The target was a RimJ/RimL-family protein N-acetyltransferase from Cytophagia: MLETTRLELVPLTHEQMVLYKNNPQGLAEDLGIKYEPRQNDPSVAQDLEEAIGFWIMNTDVYRSSFKWYTNWEIIVKDKNVAIGGIGFTGPPNEEGKSMVGYGLDIRYHGQGYATEALQAMVAWGFSHESLKAITADTPLMNIPSHRVLEKNNFEEVNRDESLIHWQLIK

The starting design was a 77-residue minibinder: SFAANLTEKERREIIRELRELLFRMFFFFFDGGFLGNDDDGDALRESLFKEKKKLYSLIEELAKTDPEAKRLWNMLQ

Predicted starting complex, target first:
Amino acid sequence: MLETTRLELVPLTHEQMVLYKNNPQGLAEDLGIKYEPRQNDPSVAQDLEEAIGFWIMNTDVYRSSFKWYTNWEIIVKDKNVAIGGIGFTGPPNEEGKSMVGYGLDIRYHGQGYATEALQAMVAWGFSHESLKAITADTPLMNIPSHRVLEKNNFEEVNRDESLIHWQLIK
Amino acid sequence: SFAANLTEKERREIIRELRELLFRMFFFFFDGGFLGNDDDGDALRESLFKEKKKLYSLIEELAKTDPEAKRLWNMLQ
Repeated sequence: MLETTRLELVPLTHEQMVLYKNNPQGLAEDLGIKYEPRQNDPSVAQDLEEAIGFWIMNTDVYRSSFKWYTNWEIIVKDKNVAIGGIGFTGPPNEEGKSMVGYGLDIRYHGQGYATEALQAMVAWGFSHESLKAITADTPLMNIPSHRVLEKNNFEEVNRDESLIHWQLIK
Repeated sequence: SFAANLTEKERREIIRELRELLFRMFFFFFDGGFLGNDDDGDALRESLFKEKKKLYSLIEELAKTDPEAKRLWNMLQ
């Protein structure tokens, strides 16, 4: 677990990722937080289930290194609620790189929470000697996400028709 | 099948690309409806679904001979 001024970042275990999918209220109880259901877009519900299944599989396969392979819940301490997630794609590759991703419930945008969470994750990631750089991909239209990365000193390295590709070198 | 002719490095790259795609989809779709009713949101969704279709086809083929690809393919079923 990581703590910031306003946040706790909790890496979910395999068992907690199973709860995340199958019993979100039970996960909230297990974490000792308030349950606040998230809105789902039905048009991407299957894609989300497949992505969650990926987390569940990886946290079982890589139990000793699960913190590199899981969703970290972003909890606002004074509200006692999870507002989003953040995580890495895995431990550093042969080049010492790993990709970070994050998302917040829209109700909690515009308050600096994503910037604060990313700062803590960057510090945690770079505390490991094998991590030399962190990458990130953002949709072109997601301007707030660009600002979060820029505030954390990420630099754009290129872009394609859908995404901007970012890097932070240690 | 073309999968039989891939190097170990090429197989690992396909598996890595699938992991990165699923990772991006999780966070891009996190807030339950980040895509508005505009052209940019539709373009992102179309691009992700096109990449998904390609990678699922490749992983299905790799799963015939690669244990890691088989585990991933079975998880996606």

The binder's first helix lay between the target's helical face, around Phe54 and Trp55, and its glycine-rich strands, around Gly85 and Gly101. The second helix met the target's acidic Asp47 and Glu50, and the third reached its Met57. All structures and binding effects described here were computed, not measured. Edits refer to the binder, and each design was compared with its parent, the best design up to that point.

The p.Arg24Gln/p.Phe29Leu/p.Tyr56Arg design ranked far worse than the start. It could not be placed reliably on the target. In the parent, Arg24 formed a salt bridge with target Asp137, Phe29 lay against target Val44, Asp47 and Leu48, and Tyr56 hydrogen-bonded to target Glu50. No single edit could be blamed.

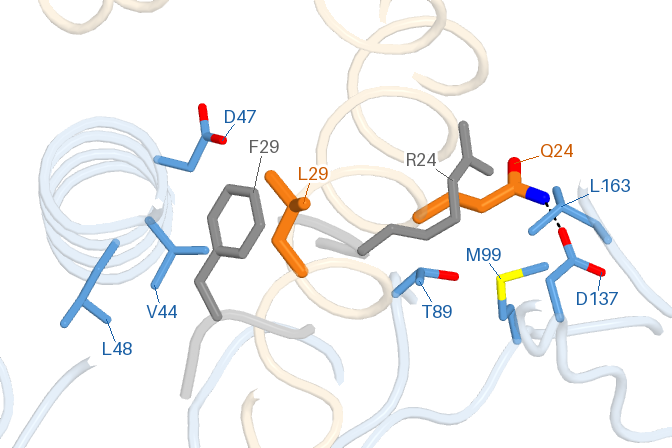
Binder edits p.Arg24Gln/p.Phe29Leu with target Val44, Leu48 and Asp137; old side chains are gray, new ones orange and target residues blue. Each close-up shows one of several predicted models, with close polar atoms joined by dashes; the text counts only contacts that most of the models share.

With p.Phe26Leu/p.Arg45Gln, the binder also ranked far worse. Leu26 kept target Ala51 and Trp55 but lost Tyr20, Ile52 and Asn71, suggesting that it underfilled the ring's pocket. On the second helix, neutral Gln45 gave up a salt bridge to target Asp41.

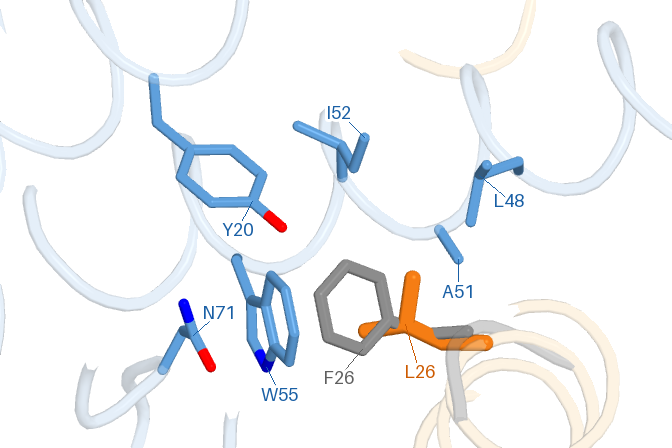
The p.Phe26Leu edit with target Tyr20, Ile52 and Trp55.

Next, p.Phe27Ser/p.Phe28Asn/p.Phe49Lys ranked far worse. Phe27 had spanned target Trp55 and the strands, which Ser27 only grazed. Asn28 retained target Pro139 but not Asp137 or Leu163, and Lys49 lost touch with target Asp47. Replacing these rings with polar groups probably sacrificed buried hydrophobic surface.

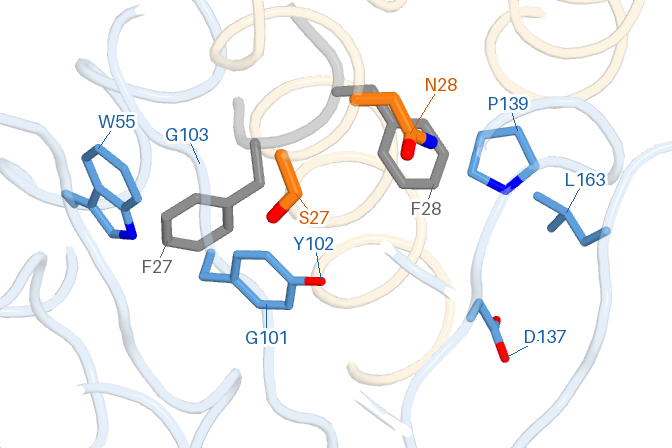
The p.Phe27Ser/p.Phe28Asn edits with target Trp55, Tyr102 and Pro139.

The p.Glu20Asp/p.Phe23Ser pair ranked far worse and left the binding mode uncertain. Phe23 had sat between target Trp55 and the strands carrying Gly87 and Met99, while Glu20 rested on that same methionine. Serine probably left a hydrophobic space unfilled, though the shorter Asp20 may have contributed.

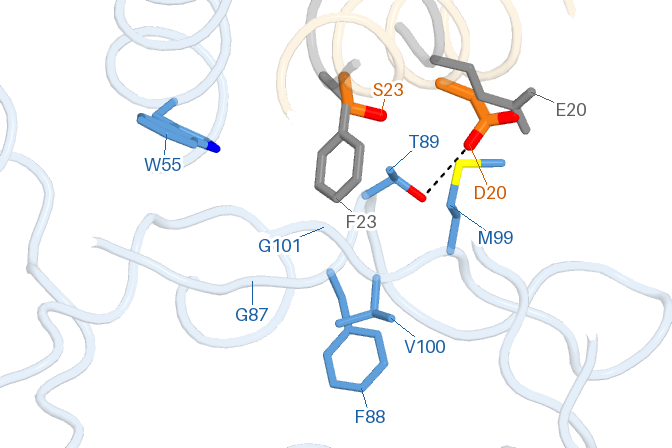
The p.Glu20Asp/p.Phe23Ser edits with target Trp55, Phe88 and Met99.

Combining p.Asp31Arg/p.Leu44Phe/p.Arg71Trp gave a design that ranked far worse, again without a dependable placement. The binder's loop residue Asp31 had skimmed the target around Asp105, Leu44 had met target Pro139 and Met141, and Arg71 target Met57. Every replacement was bulkier, so crowding was plausible, but the cause stayed unresolved.

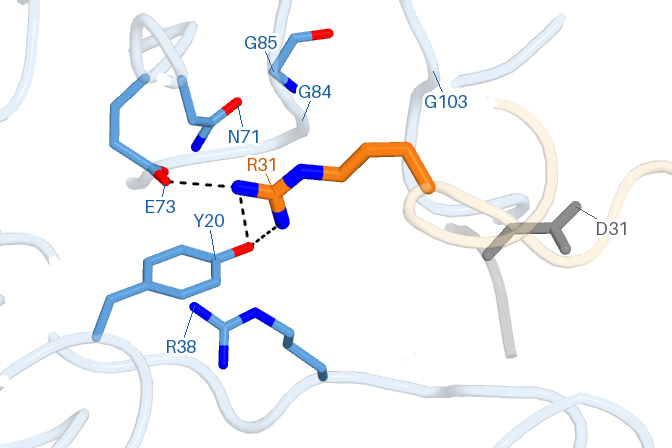
The p.Asp31Arg edit with target Arg38, Asn71 and Glu73.

The p.Phe23Met/p.Asp40Glu design ranked better and became the parent. Met23, flexible and still hydrophobic, touched target Ala51, Trp55 and Thr89 while covering less of the strands, and Glu40 loosened the contact with target Met141. Elsewhere, binder Lys9 gained a salt bridge to target Glu94, and binder Arg16 a hydrogen bond to the backbone of target Pro91. A subtle reseating of the helix may have helped, but neither edit was tested alone.

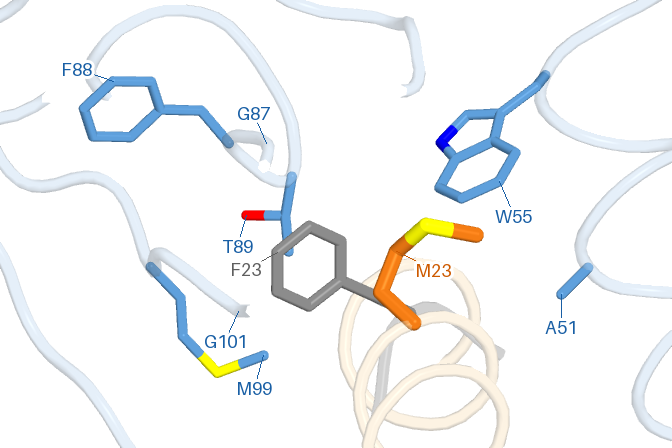
The p.Phe23Met edit with target Ala51, Trp55 and Thr89.

On that background, p.Tyr56Phe/p.Leu76Ile ranked about the same. Phe56 stayed against target Glu50 without the hydrogen bond, and Ile76 drew back from that glutamate. Neither the hydroxyl nor the leucine's closer fit appeared essential.

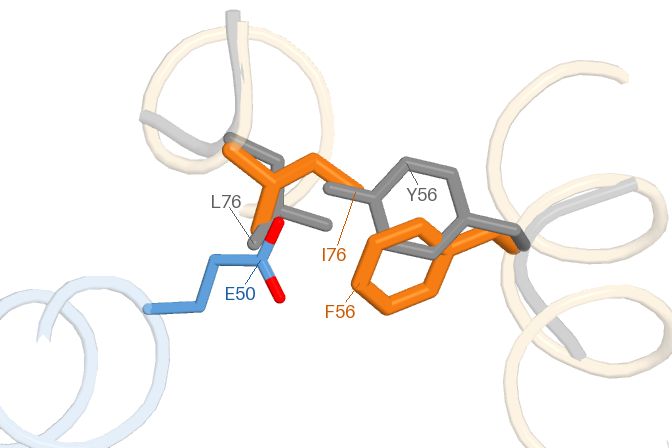
The p.Tyr56Phe/p.Leu76Ile edits with target Glu50.

The ranking also held roughly level with p.Met23Val/p.Phe29Leu, so the parent stayed. Val23 met target Phe54, Trp55, Thr89 and Met99, and Leu29 added target Asp47 and Leu48 to Val44, while the new polar links from binder Lys9 and Arg16 disappeared. Both edited sites seemed to tolerate smaller hydrophobic residues.

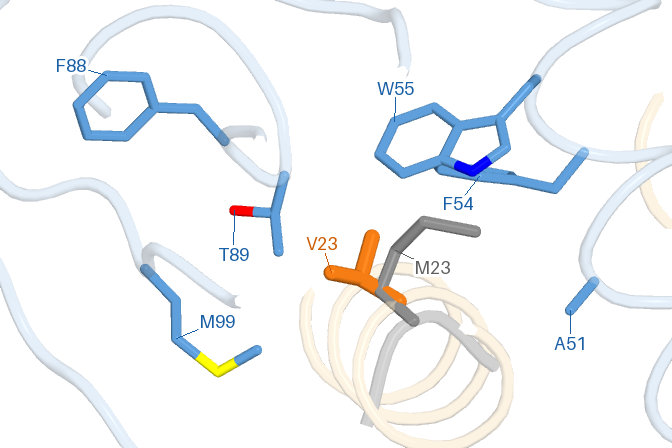
The p.Met23Val edit with target Phe54, Trp55 and Met99.

The p.Gly33Met/p.Arg71Leu/p.Leu72Ala design ranked better and was carried forward. On the third helix, Leu71 settled onto target Met57, which arginine had only brushed in the parent, and Ala72 kept target Phe54. In the loop, Met33 scarcely reached target His109. Binder Arg19 also gained target Tyr69, and Met23 gained target Gly87 and Phe88. A closer nonpolar fit was a plausible explanation, although the edits' contributions could not be separated.

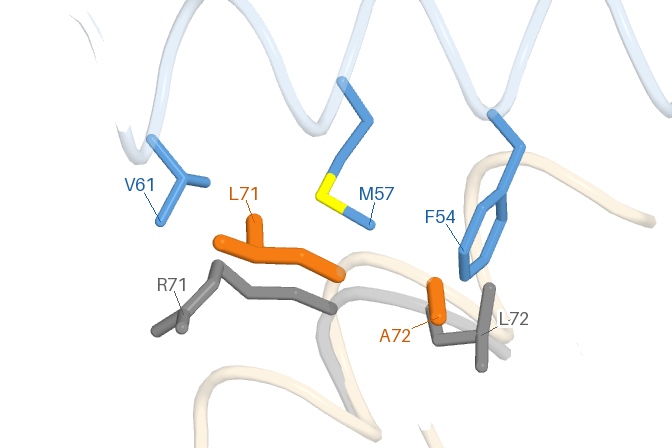
The p.Arg71Leu/p.Leu72Ala edits with target Phe54, Met57 and Val61.

Against this new parent, p.Met25Glu/p.Phe30Gly/p.Tyr56Phe ranked worse. Glu25 replaced a neutral contact with a negative charge beside target Asp47 and Glu50, probably repelling them. Gly30 lacked the ring that had covered target Arg38, Gly84, Gly103 and Leu104, and Phe56 again dropped the hydrogen bond to target Glu50.

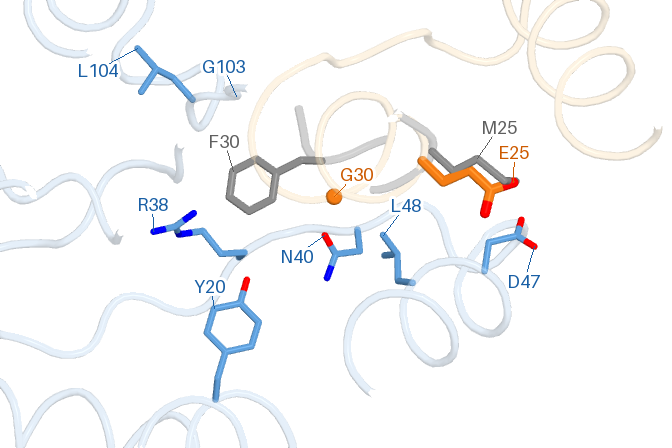
The p.Met25Glu/p.Phe30Gly edits with target Arg38, Asp47 and Leu104.

The p.Arg19Lys/p.Glu68Val design ranked far worse. Lys19 preserved the charge and the contact with target Phe54, but lost target Tyr69 and the hydrogen bond to the Thr89 backbone, suggesting that arginine's broad guanidinium group mattered. Val68, however, also forfeited a hydrogen bond, to target Tyr62.

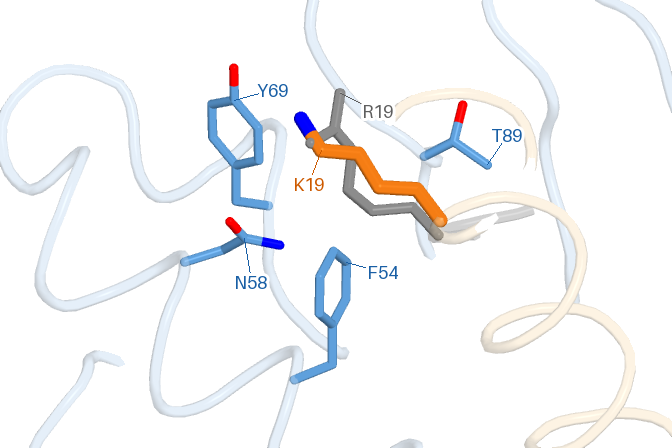
The p.Arg19Lys edit with target Phe54, Tyr69 and Thr89.

With p.Phe28Gly/p.Leu76Arg, the design again ranked far worse. Gly28 abandoned the target patch of Asp137, Thr138, Pro139 and Leu163, and binder Phe34 came away from target Pro139, Met141 and Asn142, as though one ring had supported the other. Arg76 made only glancing contact with target Glu50, where leucine had rested.

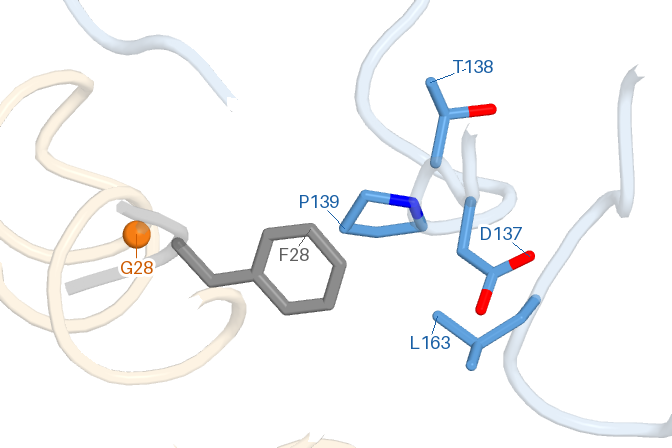
The p.Phe28Gly edit with target Asp137, Pro139 and Leu163.

Tried with Tyr56 left intact, p.Met25Glu/p.Phe30Gly still ranked worse. Glu25 again faced the target's acids, and Gly30 again lost the ring's packing. This pair was therefore enough to do harm, though repulsion and lost packing could not be told apart.

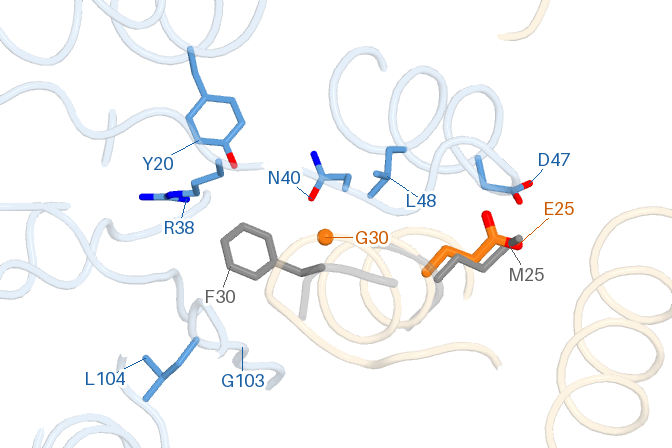
The p.Met25Glu/p.Phe30Gly edits with target Asn40, Asp47 and Gly103.

The p.Arg16Tyr/p.Lys52Met pair ranked far worse. Tyr16 traded contacts with target Pro91 and Asn93 for a hydrogen bond to target Thr89, whose backbone bond to binder Arg19 disappeared. Uncharged Met52 could not keep the salt bridges to target Asp47 and Glu50, and binder Lys9 lost target Glu94. Polar anchoring thus seemed to suffer on both helices.

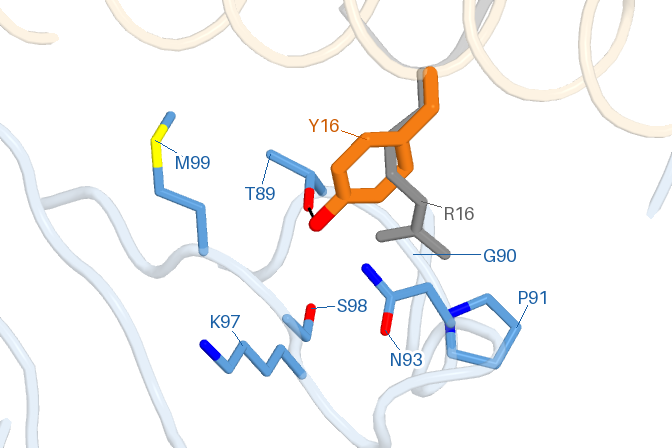
The p.Arg16Tyr edit with target Thr89, Pro91 and Asn93.

The p.Lys9Gln/p.Glu68Leu design ranked about level with the parent and was not kept. Gln9 replaced the salt bridge to target Glu94 with a hydrogen bond, and Leu68 exchanged target Tyr62 for Val61. Since Glu68 proved replaceable here, the earlier p.Arg19Lys/p.Glu68Val loss more likely arose at position 19, although leucine found a contact that valine had not.

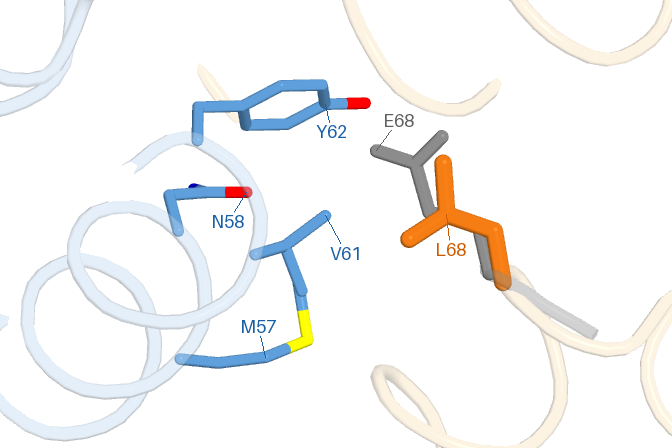
The p.Glu68Leu edit with target Val61 and Tyr62.

Introducing p.Leu22Ala/p.Phe26Asn made the design rank far worse, with no trustworthy arrangement of the complex. Together, Leu22 and Phe26 had covered the target's nonpolar surface around Ala51, Ile52, Phe54 and Trp55. A methyl group and a polar amide were presumably poor substitutes there.

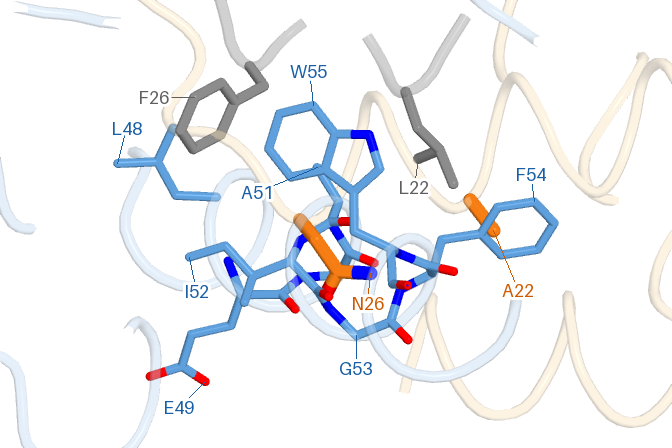
The p.Leu22Ala/p.Phe26Asn edits, laid onto the parent's pose, with target Ala51, Phe54 and Trp55.

The p.Phe27Val/p.Lys52Asn/p.Ala72Tyr design ranked far worse. Val27 kept target Gly101 and Tyr102 but no longer reached Trp55, Gly85, Ile86 or Gly103, and Asn52 lost the salt bridges to target Asp47 and Glu50. Tyr72 added target Met57 and a hydrogen bond to Asn58 without rescuing the design.

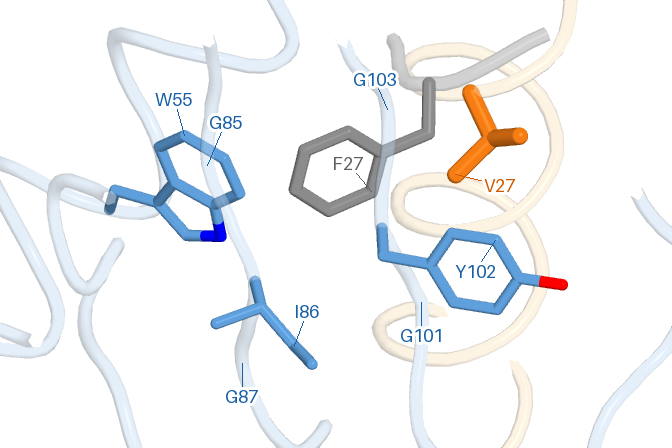
The p.Phe27Val edit with target Trp55, Gly85 and Tyr102.

The best design overall carried p.Phe23Met/p.Gly33Met/p.Asp40Glu/p.Arg71Leu/p.Leu72Ala, ranked far better than the start and had a confidently predicted interface: SFAANLTEKERREIIRELRELLMRMFFFFFDGMFLGNDDEGDALRESLFKEKKKLYSLIEELAKTDPEAKLAWNMLQ

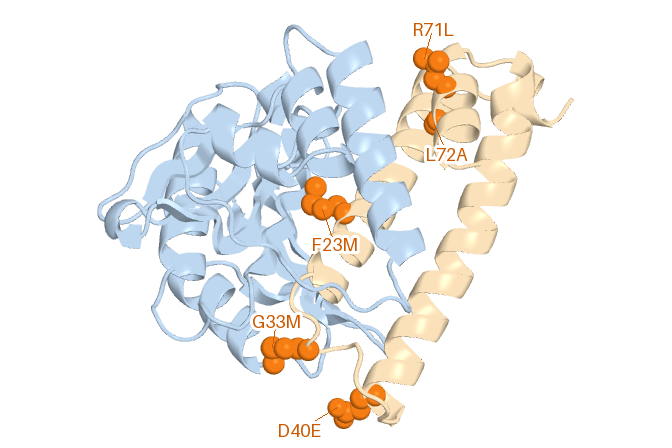
The final complex, with the target pale blue, the binder pale orange and side chains differing from the start as orange spheres.

For this target, the predictions favored a first helix with large hydrophobic side chains: binder Phe26 against the target's helical face, Phe27 and Phe30 over its strands, where glycines presumably left room for rings, and Phe28 on target Pro139. Every design that shrank one of these ranked worse, though always alongside other edits. Binder positions 23 and 29 accepted different nonpolar residues, and Leu71 with Ala72 appeared to suit target Met57 and Phe54.

Around that core, the predictions favored keeping binder Arg16 and Arg19, which hydrogen-bonded to the target's backbone, and Lys52 opposite target Asp47 and Glu50. Binder positions 9, 56, 68 and 76 allowed some substitution. The changes to avoid appeared to be small or polar replacements for the core rings, the loss of those basic anchors, and a negative charge beside the target's acidic pair.